Designing an antibody Fv against a Thorarchaeota Roadblock/LAMTOR2 protein

A phenylalanine on a helix near the C-terminus marks the site considered here, on the Roadblock/LAMTOR2 domain-containing protein of a Thorarchaeota archaeon. The site also includes strands bearing hydrophobic and charged side chains, and an acidic N-terminal loop.

Target sequence: MPFDDIDEFEKEFSEGKLKIRIVELENGLLILLSDSEKYRMGHSAAAIPPSHTRPQPTSTGLFSTGPDSVLVRTLAERVADITKQMVMIVAGVQDLNPNTMIELMQLLKNHFVQ

Starting Fv: VH: QVQLQESGPGLVKPSETLSLTCTVSGFSGPIVWNHWVRQAPGKGLEWLGVIDTNGETKYNTPFTSRLTISVDTSKNQFSLKLSSVTAADTAVYYCARVTLLYKYHWGQGTLVTVSS VL: EIVLTQSPDFQSVTPKEKVTITCRASQSVDENLHWYQQKPDQSPKLLIKHADQLLSGIPSRFSGSGSGTDFTLTINSLEAEDAATYYCQQNIGGRLTFGQGTKLEIK

In silico complex, binder last:
Amino acid sequence: MPFDDIDEFEKEFSEGKLKIRIVELENGLLILLSDSEKYRMGHSAAAIPPSHTRPQPTSTGLFSTGPDSVLVRTLAERVADITKQMVMIVAGVQDLNPNTMIELMQLLKNHFVQ
Amino acid sequence: QVQLQESGPGLVKPSETLSLTCTVSGFSGPIVWNHWVRQAPGKGLEWLGVIDTNGETKYNTPFTSRLTISVDTSKNQFSLKLSSVTAADTAVYYCARVTLLYKYHWGQGTLVTVSS
Amino acid sequence: EIVLTQSPDFQSVTPKEKVTITCRASQSVDENLHWYQQKPDQSPKLLIKHADQLLSGIPSRFSGSGSGTDFTLTINSLEAEDAATYYCQQNIGGRLTFGQGTKLEIK
């Protein structure tokens, strides 16, 4: 069973279908998003979970500026908060928008055991 | 790759304490939930409780006064103690581990009979 | 406490027919509803997680649907090896409950 640390699925969102791949690392999660058949580089963010000295997650963005950076950063922060893991998200999605991010946040929240 | 095995006595006298250990082999990741589930002969599955990596527990309500679940992370083991058993506690006891990606791993189950 | 009620409790089914098993939750569990198959003297086996996500190695004749309180497990063309007891399970708040089970037998 060569990929026990990988979970992959597709879901229809109001703006179209996304592929989602979650890779579990020893100390974090790597989440790949794609609106096509293959995963690709795109708007990315890394986030760290809350600690006793910093009660909110923090993040930084990669390969993006402006509003798309905020969306991916917000997603990464929320997943880090939920899972208590360091999170990196690579969003190979052309038209990232707030409605899709809300739906995706709910999907990922439900996907992880709480 | 991850494997669970229940161990402990198969026969327990009424009023005594049922004690089981689940030994886990293989890497499960840093965050896990360790469950105990039982099944009386010919009946359905019944959740008993859970202990997570941090030692936080949740018990099914009917068992809160009799059940203790503990973990020994150094041995990759978690354990069940159910006190004051009766014939109604006769069942197959399963241990199960859930990982962060919602992957469930089940033990083979062990029959525990409560009888004089 | 979230109660899961399955229907039917028992069904005797002809091979190659479509089988539908339902699970109703006493309150919304969103998509946190999972389906297990258990054959005699075996551990439960997870078939479908999060309502509709089929696990690797599970035959494509199995499918799941539903959200909130009403969920369905479908076996599209029943095979003899599918004779088993099926359970739905929810995990809201880290607390599990199981349905009472649905036993399928072959006619």

All structures and binding effects below are computed estimates that have not been tested by experiment. Antibody residues are marked VH or VL and numbered sequentially along each chain; unmarked residues belong to the target. Each round is compared with the parent sequence, the best design up to that point.

Round 1. What happens with VH Phe27→Asn + VH Leu100→Gln + VL Lys49→His?

Result: The variant is a poorer predicted binder. In the parent, VH Leu100 in CDR-H3 rests against the target's Leu29, Gln85 and Phe112, framework residue VL Lys49 forms a salt bridge with Asp7, and VH Phe27 has no consistent partner. The variant cannot be placed reliably, so lost hydrophobic contact and charge pairing are only plausible explanations.

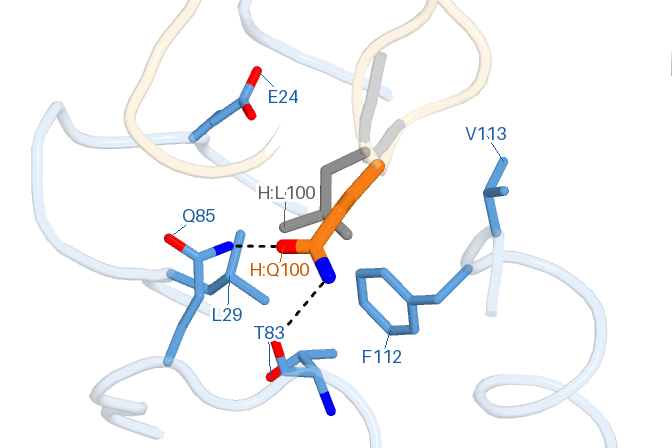
VH Leu100→Gln is shown near Leu29 and Phe112, with the old side chain gray, the new one orange and target residues blue. Each close-up shows one of several predicted models, with close polar atoms joined by dashes; the text follows the consensus of the predictions, so the two can differ.

Round 2. How does VH Val98→Glu + VH Leu100→Ile + VL Asn32→Thr fare?

Result: It comes out behind in the prediction. VH Val98 has no stable contact in the parent, and VL Asn32 only grazes Asn110. Isoleucine keeps VH position 100 hydrophobic, but its shape may suit Leu29 and Phe112 less well, or the added negative charge may be unwelcome. The modeled arrangement is too uncertain to say.

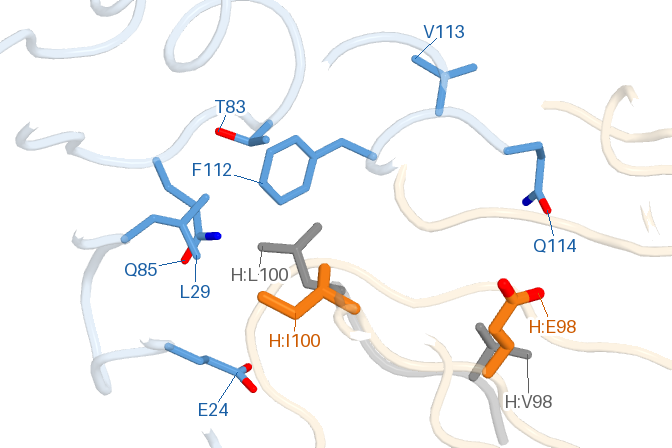
VH Leu100→Ile and VH Val98→Glu appear with target Leu29, Phe112 and Gln114.

Round 3. What does VH Leu101→Ile do?

Result: This change is predicted to stabilize the complex and is carried forward. The CDR-H3 leucine contacts strand residues Ile6, Ile22 and Glu24; isoleucine keeps these and adds Asp7 and Phe112. Elsewhere, the VH Val2 backbone gains a hydrogen bond to Asp4. Branching closer to the backbone probably fits this surface better.

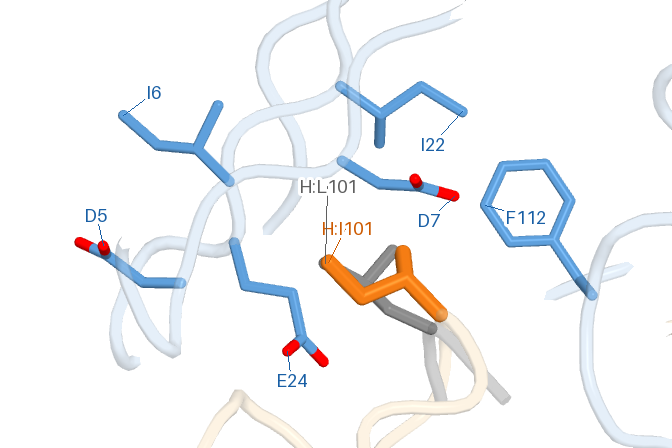
VH Leu101→Ile is shown among target Ile6, Asp7, Ile22, Glu24 and Phe112.

Round 4. What follows from VH Leu100→Asp + VH Tyr102→Thr?

Result: The pair is predicted to destabilize the complex greatly. The parent's VH Leu100 lies against Leu29, Thr83 and Phe112, and VH Tyr102 against Phe112 and Val113. No dependable structure emerges for the variant, but burying aspartate in that largely nonpolar patch would probably be costly.

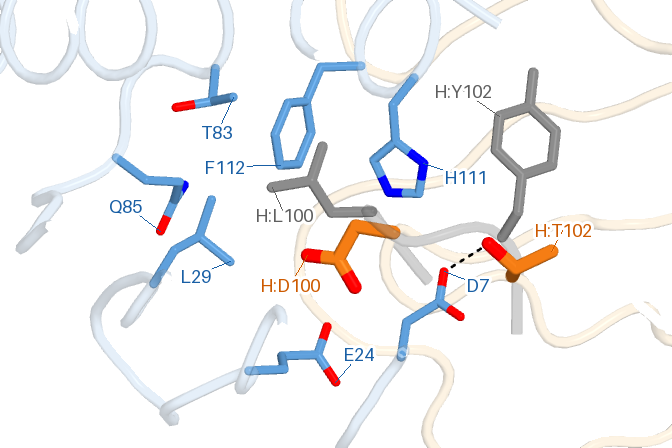
VH Leu100→Asp and VH Tyr102→Thr appear with target Leu29, Thr83 and Phe112.

Round 5. What about VH Gly29→Ser + VH Leu100→His?

Result: This design is a poorer predicted binder. VH Gly29 in CDR-H1 only skims Glu24, Leu25 and Glu26. A polar histidine ring may be an inadequate substitute for leucine beside Phe112, though the variant's placement is uncertain and the serine could also contribute.

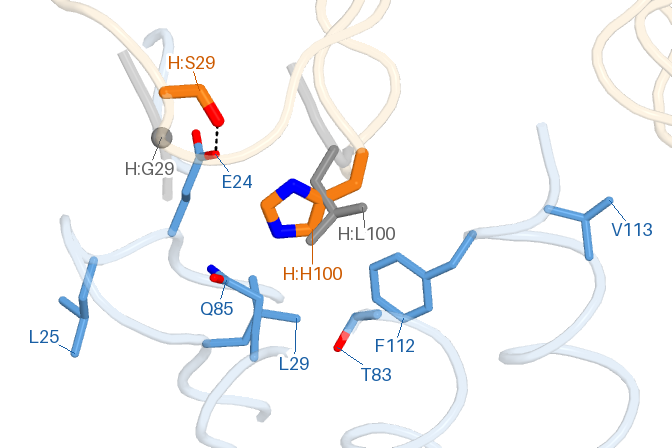
VH Leu100→His and VH Gly29→Ser are drawn with target Glu24, Leu29 and Phe112.

Round 6. How does VH Trp33→Val + VH Tyr102→Ser + VL Gln53→Ile compare?

Result: It comes out far ahead in the prediction and becomes the parent sequence. VH position 33 moves its contact from Val113 to Gln114, and VH position 102 leaves Phe112 and Val113 for His111. In CDR-L2, VL Ile53 meets Phe9, a natural hydrophobic partner, whereas the glutamine only brushes His111. The VH Ile101 backbone also gains a hydrogen bond to His111. The small serine may let CDR-H3 settle against the helix, but no single change can be credited.

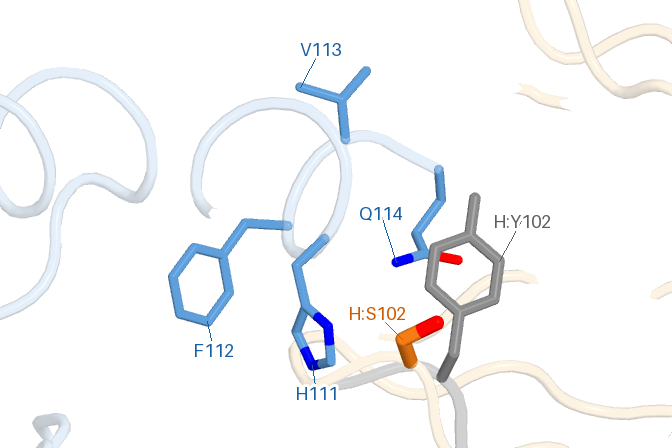
VH Tyr102→Ser is shown beside target His111, Phe112, Val113 and Gln114.

Round 7. What is the effect of VH Pro30→Tyr?

Result: Predicted binding is about level, and the parent stays. Proline makes only glancing contact with Glu24 and Glu26. Tyrosine lies along both and Leu25, and its backbone bonds to Glu24. Losing the hydrogen bond from VH Val2 to Asp4 may help cancel those gains.

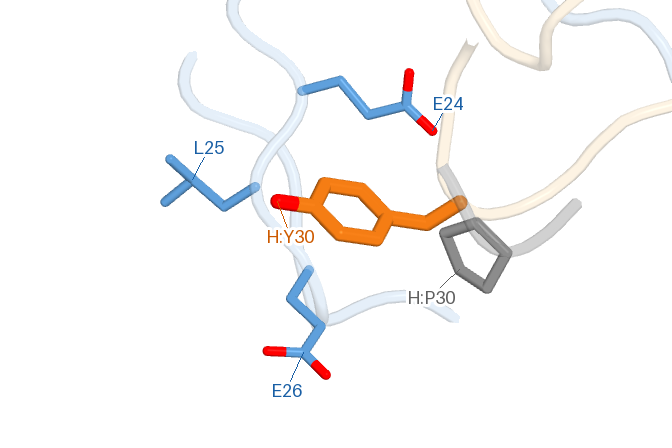
VH Pro30→Tyr appears alongside target Glu24, Leu25 and Glu26.

Round 8. How does the complex respond to VH Thr99→Lys?

Result: The change is predicted to destabilize it strongly. Threonine scarcely reaches Glu24 and Gln114, whereas lysine forms a salt bridge with Glu24. However, VH Ile101 loses its backbone bond to His111, and VH Leu100 loses Gln85. Accommodating the long side chain seems to cost CDR-H3 more than the charge pair returns.

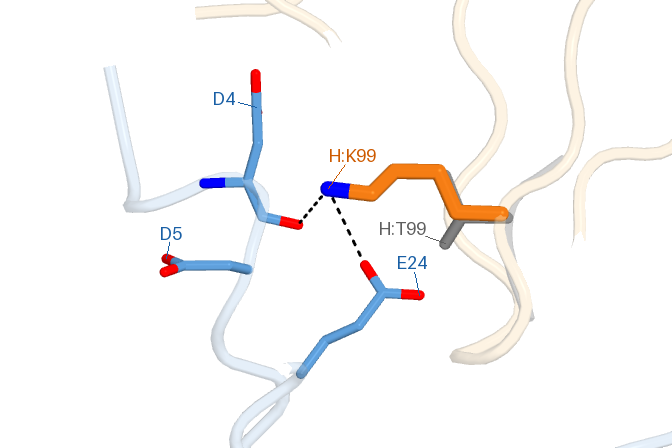
VH Thr99→Lys is drawn with target Asp4, Asp5 and Glu24.

Round 9. Where does VH Ser28→Arg + VH Val98→Asp + VH Ser102→Asn land?

Result: It falls far behind in the prediction. VH Arg28 loses serine's faint contact with Glu24. VH Asp98 trades valine's packing against Gln114 for a backbone hydrogen bond, and VH Asn102 turns from His111 to Asp4. The bond from VH Ile101 to His111 disappears too, suggesting a loosened hold on the helix.

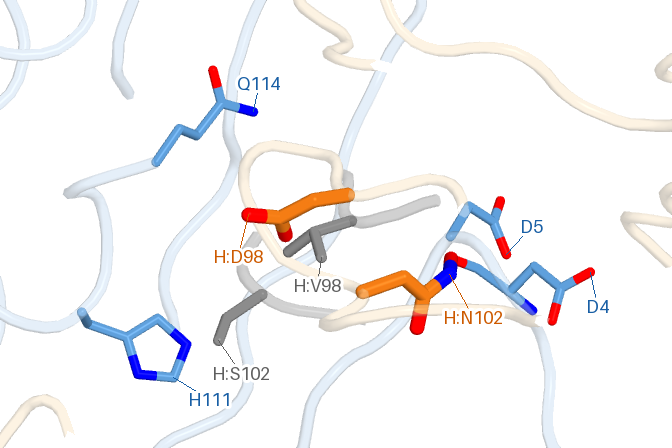
VH Ser102→Asn and VH Val98→Asp appear with target Asp4, His111 and Gln114.

Round 10. What comes of VH Val33→Ser + VH Ile101→Arg + VL His50→Ser?

Result: The variant is a much poorer predicted binder. Arginine forms salt bridges with Asp7 and Glu24 but gives up Ile6 and Ile22, and the antibody shifts on the target. The serines lose valine's contact with Gln114 and histidine's with Asn110. New charge pairs apparently cannot make up for these combined losses.

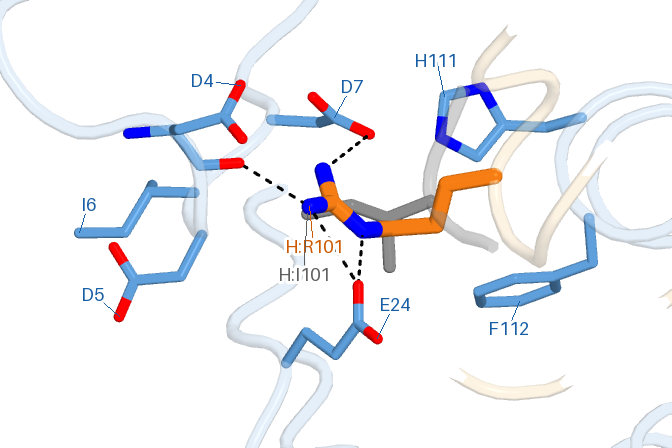
VH Ile101→Arg is shown among target Ile6, Asp7, Glu24 and Phe112.

Round 11. How does VH Leu100→Trp + VH Ser102→Ile perform?

Result: The prediction puts it far behind. Tryptophan keeps Thr83, Gln85 and Phe112 but loses Leu29, while VH Ile102 leaves His111 and finds no lasting partner. VH Ile101 again loses its bond to His111. The extra bulk may keep the loop from seating.

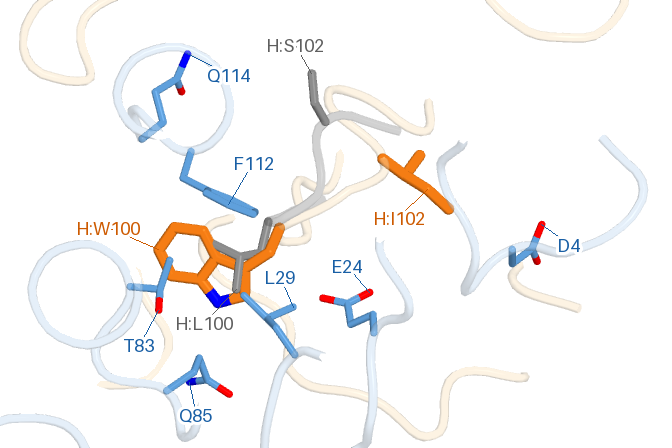
VH Leu100→Trp and VH Ser102→Ile are drawn with target Leu29, Thr83 and Phe112.

Round 12. What happens with VL Lys49→Tyr?

Result: This change is predicted to destabilize the complex sharply. Tyrosine hydrogen-bonds to Asp7 and touches His111, but lysine's salt bridge is gone. Although VH Lys103 now pairs with Asp7, a positive charge at this framework position appears hard to replace.

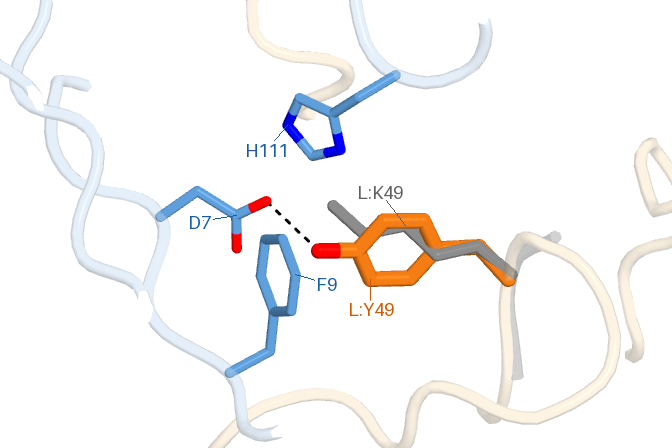
VL Lys49→Tyr appears beside target Asp7, Phe9 and His111.

Round 13. What about VH Ser102→Asn + VL Asn32→Val + VL Gly94→Ala?

Result: The combination is a poorer predicted binder. VH Asn102 keeps only a trace of serine's contact with His111. VL Val32 settles against Asn110 as VL His50 loses its packing there, and VL Ala94 drops a marginal contact with Gln114. A less snug fit along the helix may be responsible.

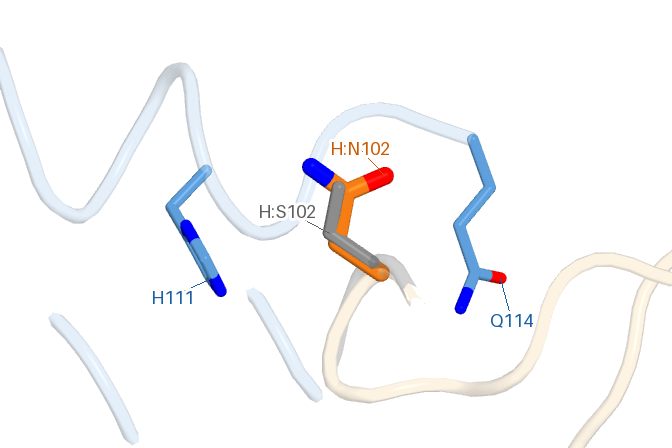
VH Ser102→Asn is shown with target His111 and Gln114.

Round 14. How does VH Lys103→Val + VL Asn32→His + VL Asn91→His fare?

Result: It comes out far behind in the prediction. VH Lys103 hydrogen-bonds to the backbone of Phe3 and Ile6 and lies against Asp4 and Asp7; the short, nonpolar valine merely grazes Asp4. VL His32 gains contact with Asn110, while VL His91 loses a light touch on the C-terminus. Losing the lysine is the likeliest cause, though it is not isolated.

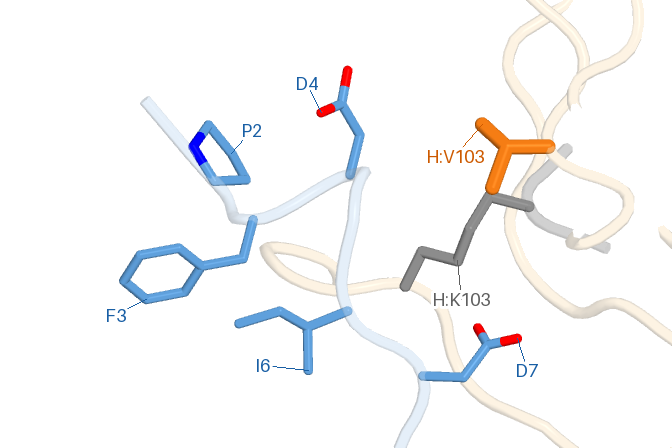
VH Lys103→Val is drawn with target Phe3, Asp4, Ile6 and Asp7.

Round 15. What follows from VH Phe27→Lys + VH Val33→Trp?

Result: The design is a better predicted binder and becomes the parent sequence. VH Lys27 has no consistent contact, where phenylalanine brushes Asp4. The restored VH Trp33 meets Gln114 as valine does, and VH Leu100 loses Gln85. These contacts do not explain the gain.

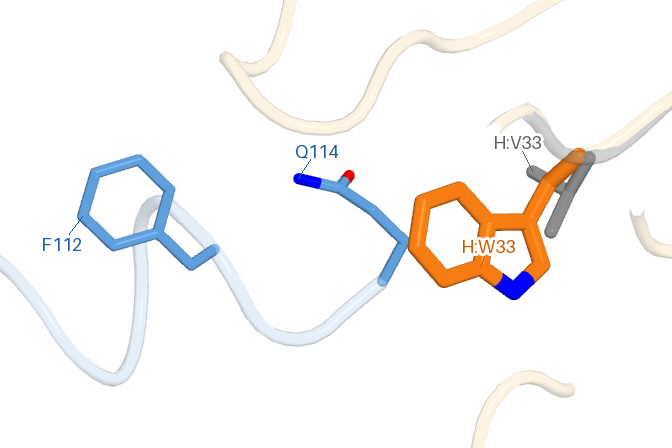
VH Val33→Trp appears near target Phe112 and Gln114.

Round 16. What does VH Ser102→Lys + VL His50→Lys do?

Result: Together the changes are predicted to destabilize the complex greatly. VH Lys102 touches His111 and Phe112 but lacks serine's hydrogen bonds to Gln114 and the His111 backbone. VL Lys50 bonds to the backbone of Asn110 and Val113, with packing shifted from Asn110 to His111. VH Leu100 loses Phe112 and VH Ile101 its bond to His111, suggesting that the longer side chains displace CDR-H3.

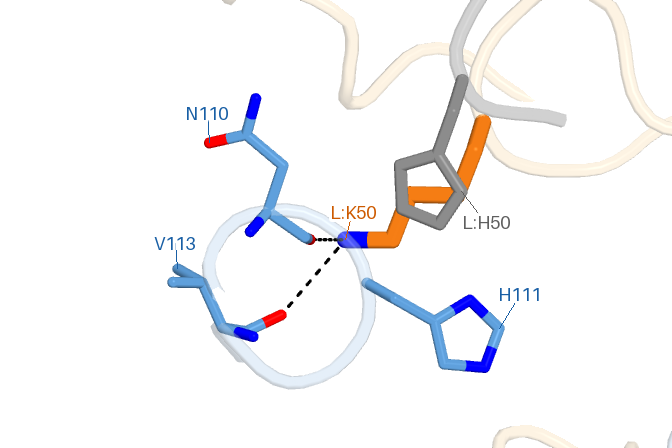
VL His50→Lys is shown with target Asn110, His111 and Val113.

The best design overall is that of round 15, a far better predicted binder than the start, from which it differs by VH Phe27→Lys + VH Leu101→Ile + VH Tyr102→Ser + VL Gln53→Ile.

Final Fv: VH: QVQLQESGPGLVKPSETLSLTCTVSGKSGPIVWNHWVRQAPGKGLEWLGVIDTNGETKYNTPFTSRLTISVDTSKNQFSLKLSSVTAADTAVYYCARVTLISKYHWGQGTLVTVSS VL: EIVLTQSPDFQSVTPKEKVTITCRASQSVDENLHWYQQKPDQSPKLLIKHADILLSGIPSRFSGSGSGTDFTLTINSLEAEDAATYYCQQNIGGRLTFGQGTKLEIK

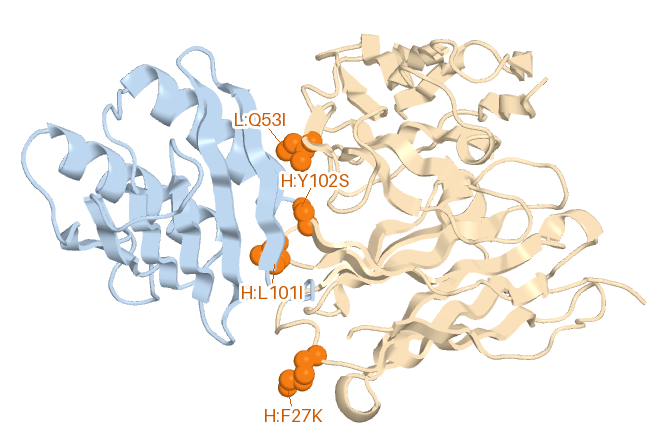
The whole final complex shows the target in pale blue and the binder in pale orange, with side chains that differ from the start as orange spheres.

The predictions favor an interface centered on CDR-H3, with medium-sized aliphatic side chains at its core: VH Leu100 against Leu29, Thr83 and Phe112, and VH Ile101 against Ile6 and Ile22, its backbone bonded to His111. Beside them, they favor a small, polar VH Ser102 at the helix and VH Lys103 along the acidic N-terminal segment, although the evidence for VH positions 100, 102 and 103 comes from combined changes. The light chain contributes VL Lys49 paired with Asp7, VL Asp52 with Lys11, VL His50 at Asn110 and hydrophobic VL Ile53 on Phe9.

The predictions disfavor polar or bulky replacements at VH position 100, larger residues at VH position 102, and removal of either lysine near Asp7. They also argue against adding salt bridges at the expense of CDR-H3's hydrophobic fit or its backbone bond to the helix.